Q: One arginine stands out on this target, a positive charge beside a greasy patch on a long helical surface. What is the target, and what is being fitted to it?

A: The target is an outer membrane protein chaperone from Pseudomonadota, and the binder is a 74-residue minibinder. Structures and outcomes here are all computed: each result is a forecast of how binding changes, and no experiment stands behind it.
Target: MKVSTLSVLAVALIGMSQVAHAETKIGFVNSDRVMREAGPAVRAQQRLEKEFEKRDQELQRMAKDLQSMQEDLDRNGATMAESDRRNKERAFNDLNRDFQRKQREFREDLNQRRNEELASVLDKANRTVKQIAEAEKFDVILQEAVYASPRIDITDKVIKSLSEGK
Starting binder: MDPFDLFLEAHETYERAREVMGDDGMDEEEQDEELEEFEEELEEYIELYKAMGGEFKVAEYKVSQIQRFRRRRR

The two are predicted to dock like this:
């Protein structure tokens, strides 16, 4: 009996020592750097620019045309035949309404597409962070810290994995 | 700044610049000062996009239009 009681106490002490050696593994990721530097983020921004470039150019052309029409009316309106002036004013008003509508549509579409691309890249980034965390046995990955040592910072690894992967 | 906003921000900045360039009633010195601010904003967006490994041709064109306008007035 006395040996059994002593053995129970010794096992409890050994168990407490093993718990004291368990350390939480913390990592840090700079999300802003990931979003600026990772291949998928760069490609998403390039896709948006290419997708909207022609519509942006059309808006610029329409704005230039409106300016030219306004300048013509300002310079020559008093000496035009009345019917000619009214026709040009109607043409200006029609183009201006179309321009304003297209400008609103452009902003709305661009914002929607930007949100879609952002969500897609964040999803990929979060999956990559999770994969690294699981493979390297991290318990938590922080996105914000006043200070994080280079030892716990996995930002470069995340960027590299995202850019190579796929 | 959110890198996904660069194209939208460049568009909005240039639209404001175009309104200023078309305002014949504005004081010329005030107009030039405002256009300088918009030009600097667009140049910042160009540098951010370059840091991402790209070339922001749309914004570069817009800067050149502002610069051309400012030169003609001087």
């Amino acid at each position: 009996m006395k040996v059994s009681t002593l053995s129970v106490l010794a096992v409890a002490l050994i168990g407490m020592s093993q718990v004291a050696h368990a350390e939480t593994k913390i990592g840090f990721v700079n999300s802003d750097r990931v979003m600026r530097e990772a291949g998928p983020a760069v490609r998403a921004q390039q896709r948006l620019e290419k997708e909207f470039e022609k519509r942006d150019q059309e808006l610029q052309r329409m704005a230039k045309d409106l300016q030219s029409m306004q300048e013509d009316l300002d310079r020559n309106g008093a000496t035009m035949a009345e019917s000619d002036r009214r026709n040009k004013e109607r043409a200006f008003n029609d183009l201006n309404r179309d321009f304003q509508r297209k400008q609103r549509e452009f902003r709305e579409d661009l914002n929607q597409r930007r949100n879609e691309e952002l969500a897609s890249v964040l999803d990929k980034a979060n999956r990559t962070v999770k994969q690294i965390a699981e493979a390297e046995k991290f318990d938590v990955i922080l996105q914000e810290a006043v200070y994080a040592s280079p030892r716990i910072d996995i930002t470069d690894k995340v960027i590299k994995s995202l850019s190579e992967g796929k | 700044m959110d890198p996904f906003d660069l194209f939208l921000e460049a568009h909005e900045t240039y639209e404001r610049a175009r309104e200023v360039m078309g305002d014949d009633g504005m004081d010329e010195e005030e107009q030039d000062e405002e256009l300088e601010e918009f030009e600097e904003e667009l140049e910042e967006y160009i540098e951010l996009y370059k840091a991402m490994g790209g070339e922001f041709k749309v914004a570069e064109y817009k800067v050149s239009q502002i610069q051309r306008f400012r030169r003609r007035r001087r």
The arginine is target Arg114. In the starting model, binder Asp2 and Asp5 form salt bridges with it, while binder Phe4 lies against it and its neighbours Met35, Ala41, Ala44, Glu117, Leu118 and Val121.

Q: Round 1 is p.Phe4Asn + p.Glu12Arg, both on the binder's first helix. What happens?

A: The pair is expected to be a weaker binder, so the starting design remains the best design so far. Phe4 fills the greasy patch, and Glu12 forms a salt bridge with target Arg107. The model gives no trustworthy placement for the variant. A likely reason is that asparagine is too polar for the patch and Arg12 would face a like charge, but the two effects can't be separated.

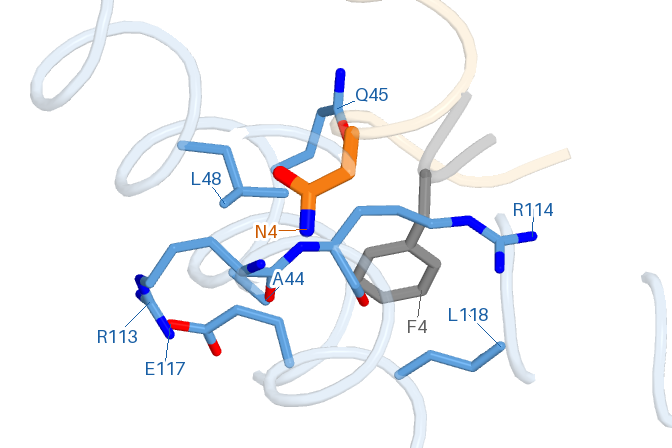
Close-up of p.Phe4Asn laid onto the earlier pose, with the old side chain gray, the new one orange and target residues, including Ala44, Arg114 and Leu118, blue. Throughout, dashed lines are the polar contacts of just the one model drawn; the description keeps to bonds found in a majority of the models.

Q: Round 2 takes the same design and makes p.Asp5Glu + p.Phe7Ser + p.Glu12Tyr. How does it fare?

A: It is predicted to be harmless, ranking about level, and nothing is carried forward. Phe7 had touched target Glu49, Phe52, Asp56, Phe106 and Leu110. The binder now sits differently: Ser7 meets Asn115, Tyr12 meets Asp123, and Glu5 has no steady partner. Because the whole pose moves, the result says little about any single position.

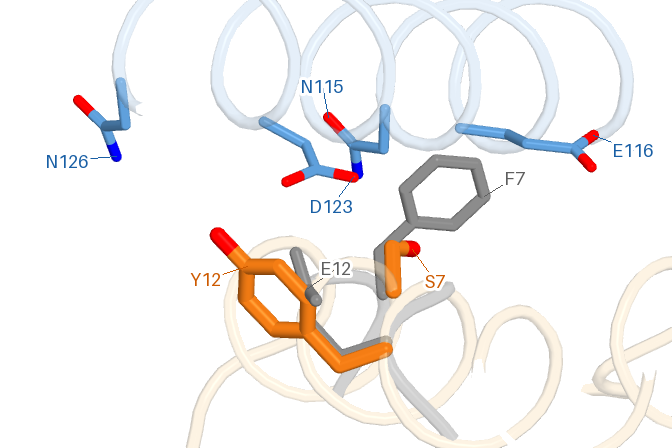
Close-up of p.Phe7Ser + p.Glu12Tyr in the new pose, with target Asn115 and Asp123 among the residues drawn.

Q: Round 3 is p.Pro3Ala, at the start of the first helix. Does it matter?

A: It is predicted to bind more weakly, and Pro3 stays. Pro3 rests on target Arg36, and its backbone hydrogen-bonds to Gln45. No reliable pose emerges with alanine. The smaller side chain probably covers Arg36 less well.

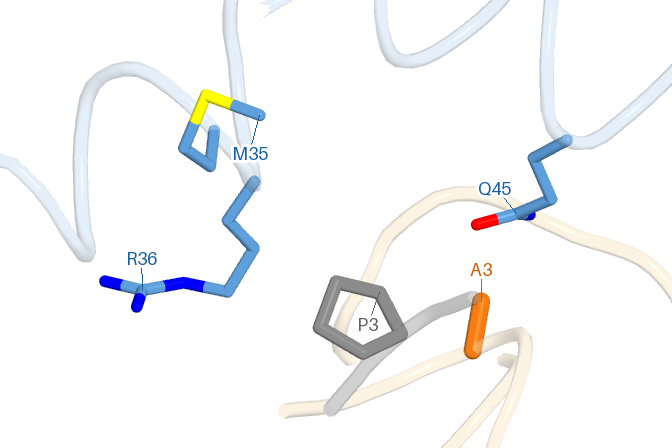
Close-up of p.Pro3Ala, with target Met35, Arg36 and Gln45 drawn.

Q: Round 4 is p.Glu15Met + p.Arg18His, further along that helix. What do the predictions say?

A: The pair ranks far higher, and both replacements are carried forward. Glu15 had hydrogen-bonded to target Gln103, and Arg18 had lain against Ala63 and Phe99. Met15 now covers Leu59 and Gln60, while His18 touches Ala63 and Gln67 and hydrogen-bonds to Gln67. Binder His11 picks up a hydrogen bond to Gln103. Methionine plausibly suits the greasy side of Leu59, though the pair was never split.

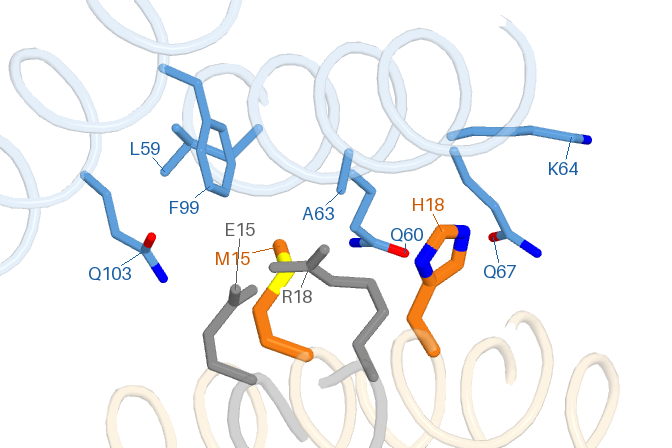
Close-up of p.Glu15Met + p.Arg18His, with target Leu59, Gln60, Ala63, Gln67 and Gln103 among the residues drawn.

Q: Round 5 adds p.Gly22Thr + p.Glu55Tyr, one late in the first helix and one in a loop. What follows?

A: It is expected to be a much weaker binder, and neither replacement is kept. Gly22 only grazed target Gln67, whereas Thr22 presses against it; residue 55 stays at the fringe of Glu49 either way. His11 loses its hydrogen bond to Gln103, and His18 loses Gln67 altogether. Perhaps Thr22 crowds His18 away from Gln67, but the pairing leaves that open.

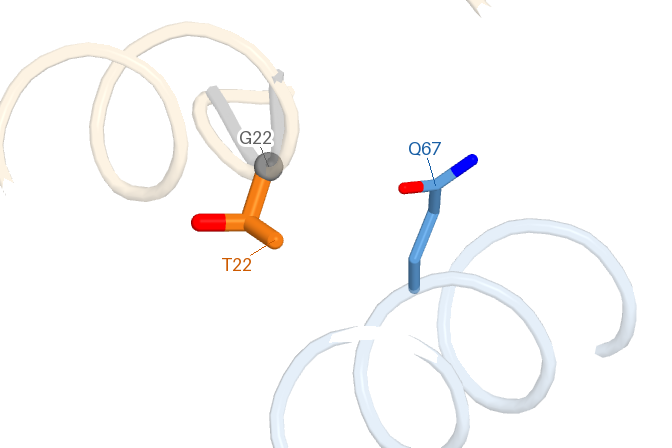
Close-up of p.Gly22Thr in the new pose, with target Gln67 drawn.

Q: Round 6 is p.Gly54Leu + p.Gln65Phe, in a loop and on the third helix. What is the forecast?

A: The pair is predicted to be very harmful, and the round 4 design stands. Gly54 sits at the edge of target Gln46, and Gln65 has no steady target contact. The variant has no dependable pose, and such slight old contacts don't explain so large a drop.

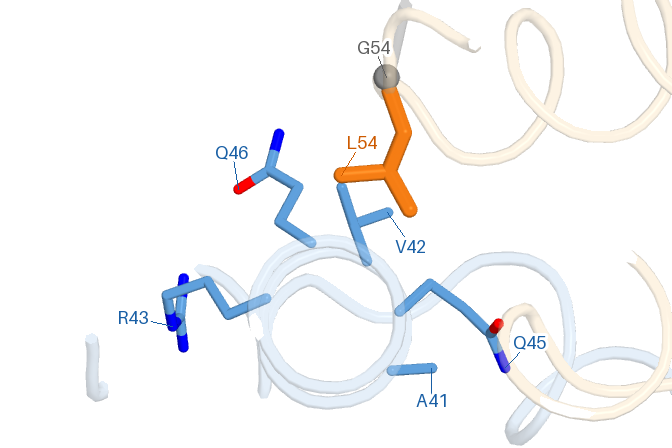
Close-up of p.Gly54Leu laid onto the earlier pose, with target Val42, Gln45 and Gln46 among the residues drawn.

Q: Round 7 is p.Phe56His + p.Lys62Arg. One replaces an aromatic ring with another, and one keeps a positive charge. Is that enough?

A: No, it ranks far lower, and both original residues stay. Phe56 lies against target Glu49, and Lys62 forms a salt bridge with Asp56. Arginine could still pair with Asp56 by charge, so charge alone doesn't account for the drop. The model offers no clear pose and the contacts leave the cause open.

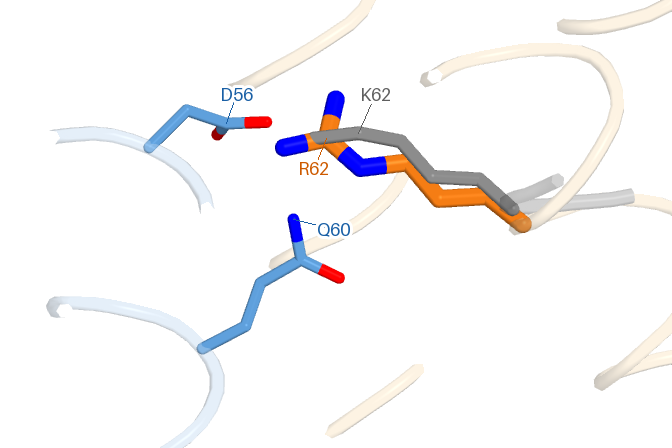
Close-up of p.Lys62Arg laid onto the earlier pose, with target Asp56 and Gln60 drawn.

Q: Round 8 returns to the start of the first helix with p.Pro3Lys + p.Phe4Ser. What changes?

A: The pair is expected to reduce affinity sharply, and it is dropped. Pro3 and Phe4 still cover target Arg36 and the patch around Arg114 in the best design so far. Lysine would bring a positive charge towards Arg36, and serine is small and polar where the patch is greasy. Either could contribute; no trustworthy pose shows which.

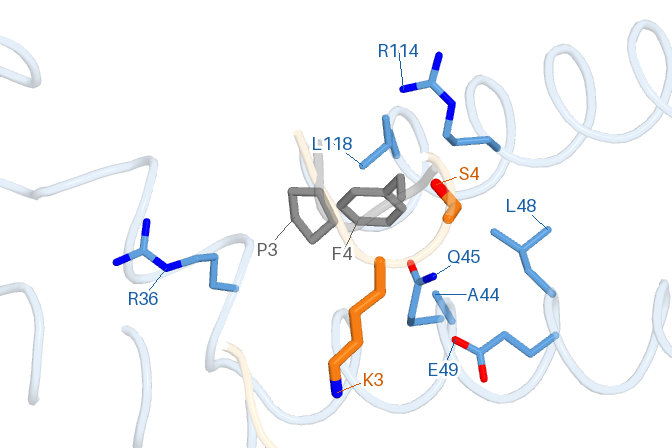
Close-up of p.Pro3Lys + p.Phe4Ser, with target Arg36, Ala44, Arg114 and Leu118 among the residues drawn.

Q: Round 9 is p.His18Phe + p.Gly54Leu. Does more greasy surface help?

A: It is predicted to bind far more weakly, and His18 and Gly54 stay. Phe18 still touches target Ala63 and Gln67 and adds Lys64, but it can't make histidine's hydrogen bond to Gln67. Leu54 reaches Val42. Meanwhile Pro3 slips from Arg36 to Gln45, and Phe4 leaves Met35 and Ala41. The lost hydrogen bond may matter, but the two replacements aren't separated.

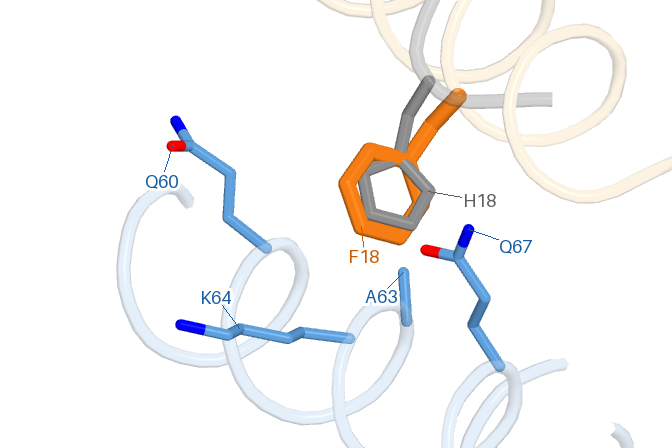
Close-up of p.His18Phe, with target Gln60, Ala63, Lys64 and Gln67 drawn.

Q: Round 10 is p.Met15Leu + p.Glu55Ser + p.Val58Ile, all modest changes in size. How do they do?

A: Together they rank far lower, and none is kept. Met15 covers target Leu59 and Gln60, Glu55 skims Glu49, and Val58 touches Glu49 and Glu53 while its backbone hydrogen-bonds to Glu49. No firm pose remains to show which contact fails, and the trio alone can't assign blame.

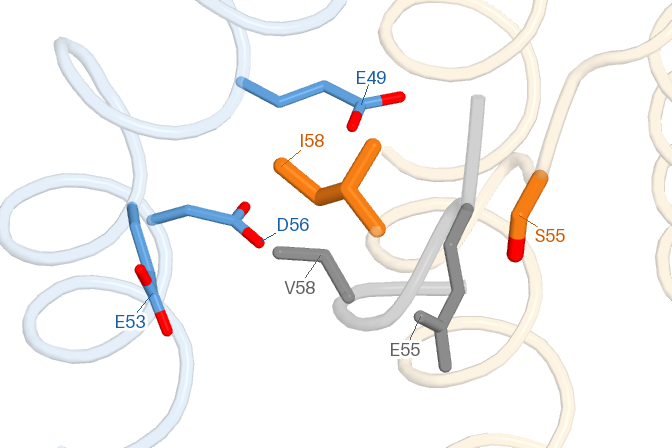
Close-up of p.Glu55Ser + p.Val58Ile, with target Glu49, Glu53 and Asp56 drawn.

Q: Round 11 is p.Leu48Glu, on the second helix. What does a charge do there?

A: It is predicted to be very harmful, so Leu48 stays. Leu48 has no steady contact with the target, and the interface doesn't explain the loss. One possibility is that the leucine supports the binder's own fold, where a charge would fit poorly.

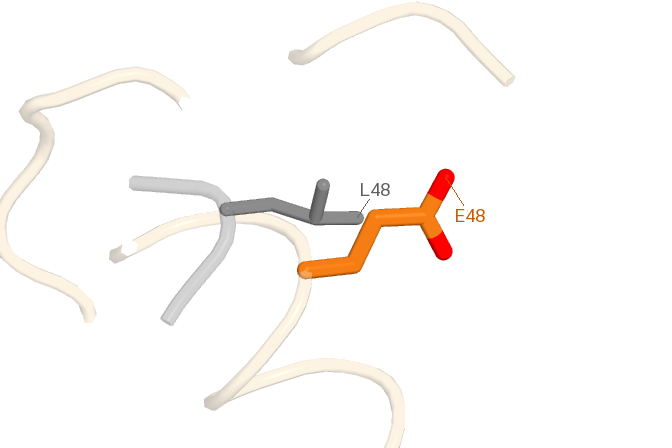
Close-up of p.Leu48Glu, with no target residue close enough to be drawn.

Q: Round 12 is p.Gln65Phe by itself. What is the result?

A: It is expected to be a much weaker binder, and Gln65 remains. This replacement alone is therefore enough to sink a design, which leaves the part played by Leu54 in round 6 unknown. Gln65 has no steady target contact here and Phe65 has no reliable pose, so the contacts give no reason.

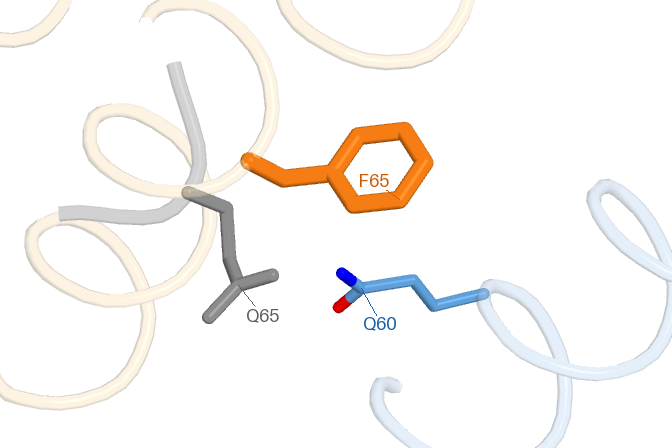
Close-up of p.Gln65Phe, with target Gln60 drawn.

Q: Round 13 is p.Val58Ile by itself, near the start of the third helix. How does it rank?

A: Far lower, and Val58 is retained. The larger side chain is predicted to be harmful without any partner, which could account for round 10 too. Val58 sits close to target Glu49 and Glu53, so isoleucine's extra bulk may not fit, though no clear pose confirms it.

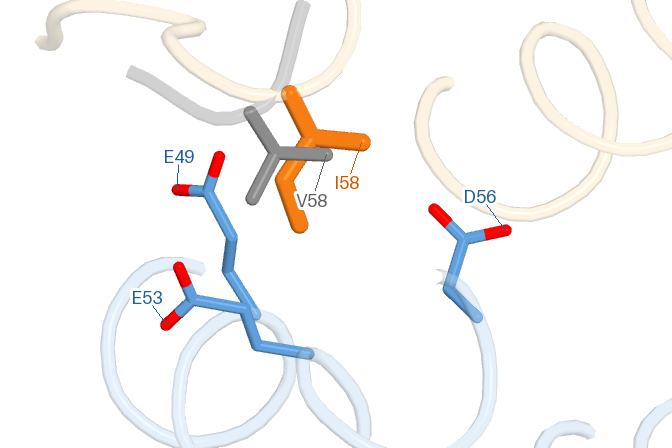
Close-up of p.Val58Ile, with target Glu49, Glu53 and Asp56 drawn.

Q: Round 14 is p.Thr13Ile + p.Tyr49Arg + p.Val58Asn. What happens with all three?

A: The trio is expected to enhance affinity, and all three are carried forward. Binder Tyr49 had touched target Gln45 and hydrogen-bonded to Glu49 and the backbone of Gln46; Arg49 forms a salt bridge with Glu49 instead. Asn58 hydrogen-bonds to Glu53 and Asp56. Residue 13 has no steady target contact before or after. Positive and polar groups plausibly suit this acidic stretch, but the gain belongs to the trio.

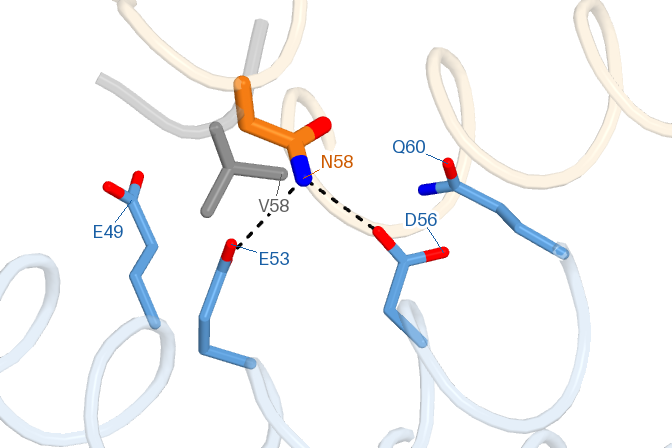
Close-up of p.Val58Asn, with target Glu49, Glu53, Asp56 and Gln60 drawn.

Q: Round 15 is p.Phe7Trp, one aromatic for a larger one. Does it hold?

A: It doesn't: the variant is predicted to bind far more weakly, and Phe7 stays. Phe7 sits among target Glu49, Phe52, Asp56 and Phe106. Tryptophan is also aromatic, so its greater size is the likelier problem, although its pose is unresolved.

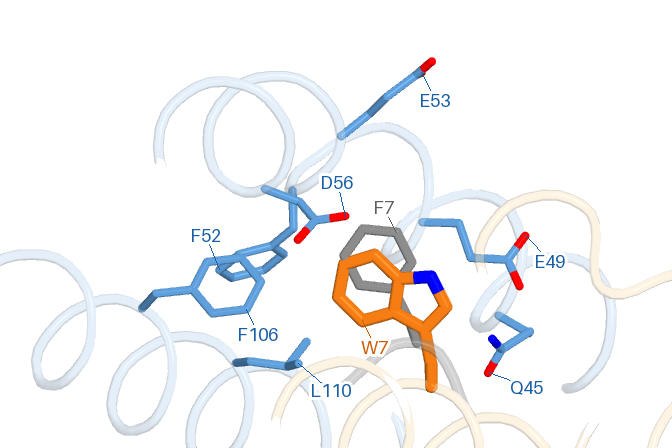
Close-up of p.Phe7Trp, with target Glu49, Phe52, Asp56, Phe106 and Leu110 among the residues drawn.

Q: Round 16 is p.His11Asn + p.Tyr14Val + p.Met52Leu. What is lost or gained?

A: The set ranks far lower and is left out. His11 hydrogen-bonds to target Asp56 and Gln103 and touches Leu59 and Phe106; Tyr14 lies on Gln60, and Met52 on Arg36. Asparagine and valine both lack an aromatic ring, which may cost contact, but no replacement is isolated and no dependable pose remains.

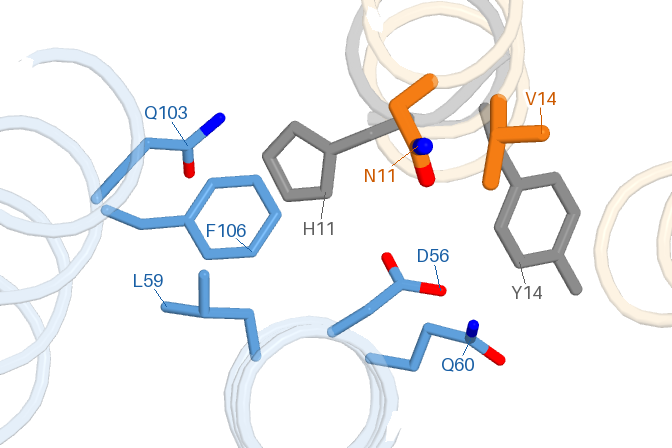
Close-up of p.His11Asn + p.Tyr14Val laid onto the earlier pose, with target Asp56, Leu59, Gln60, Gln103 and Phe106 drawn.

Q: Round 17 is p.Tyr61Gln, on the third helix. What does it do?

A: It is predicted to be helpful, and Gln61 is carried forward. Tyr61 only brushed target Gln60, and Gln61 only brushes Glu53 and Gln57. Elsewhere, Met15 regains Leu59, His18 regains Gln67, and binder Gln65 hydrogen-bonds to Gln60. The benefit may come through these neighbours, since residue 61 itself touches so little.

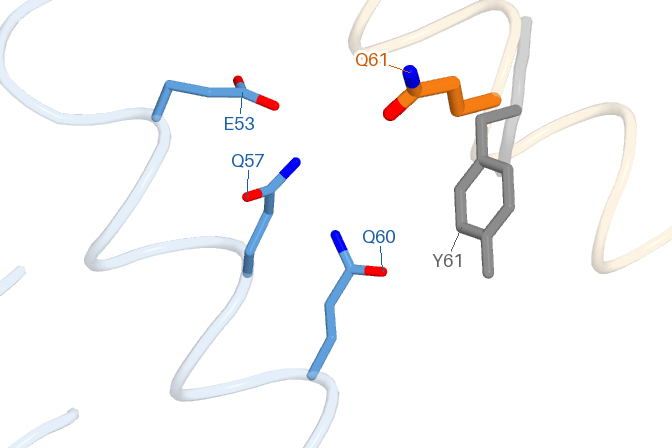
Close-up of p.Tyr61Gln, with target Glu53, Gln57 and Gln60 drawn.

Q: Round 18 is p.Phe4Leu + p.Arg49Val. Where does it land?

A: It ranks about level, so the best design so far keeps Phe4 and Arg49. Leu4 still covers target Ala44, Glu117 and Leu118 but leaves Met35, Ala41, Gln45 and Arg114. Val49 gives up the salt bridge with Glu49. New contacts elsewhere, including Met52 on Val42 and backbone hydrogen bonds from Lys57 and Asn58 to Glu49, may offset this.

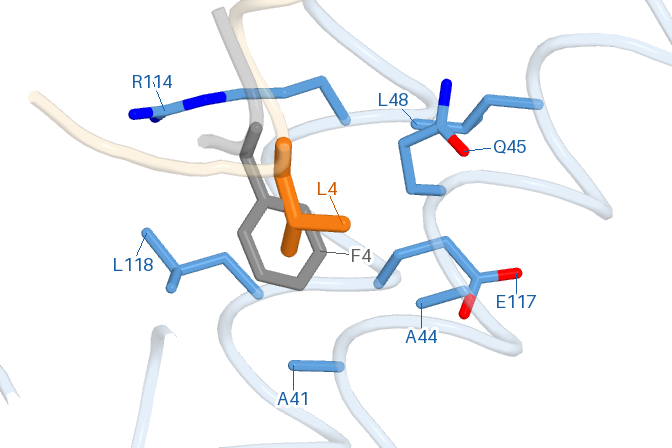
Close-up of p.Phe4Leu, with target Ala41, Ala44, Arg114, Glu117 and Leu118 among the residues drawn.

Q: Which design is the overall best?

A: It is the round 17 design, carrying p.Thr13Ile + p.Glu15Met + p.Arg18His + p.Tyr49Arg + p.Val58Asn + p.Tyr61Gln, and it is predicted to bind far more tightly than the start.
Final binder: MDPFDLFLEAHEIYMRAHEVMGDDGMDEEEQDEELEEFEEELEEYIELRKAMGGEFKNAEQKVSQIQRFRRRRR

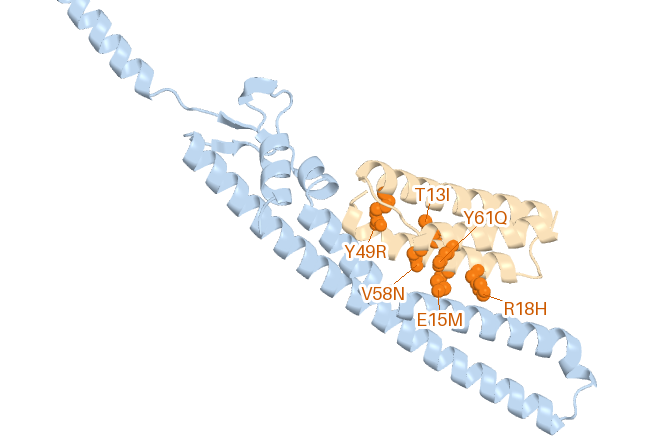
The whole final complex, with the target pale blue, the binder pale orange and the side chains that differ from the start shown as orange spheres.

Q: What does this target want from a binder?

A: The predictions favor a first helix that carries most of the interface. Position 4 wants a greasy side chain for the patch beside target Arg114: phenylalanine serves, leucine holds level in a pair, and asparagine and serine appear only in losing pairs. Asp2 and Asp5 answer Arg114, and Glu12 answers Arg107. Position 3 favors proline, and position 7 favors phenylalanine over tryptophan. Met15 and His18 suit the stretch from Leu59 to Gln67, though they were credited only together.

Across the acidic stretch of target Glu49, Glu53 and Asp56, positive or polar side chains look suitable: Arg49, Asn58 and Lys62. Arg49 and Asn58 arrived in a trio, and Arg49 isn't clearly essential. Glutamine is favored over tyrosine at position 61.

What to avoid is clearest where one replacement was tried alone: isoleucine at 58, phenylalanine at 65 and glutamate at 48. Leucine at 54 is suspect, having appeared only in two losing pairs. Binder Asp24 also lies near target Glu71 and Asp74, a clash of like charges that no round tests.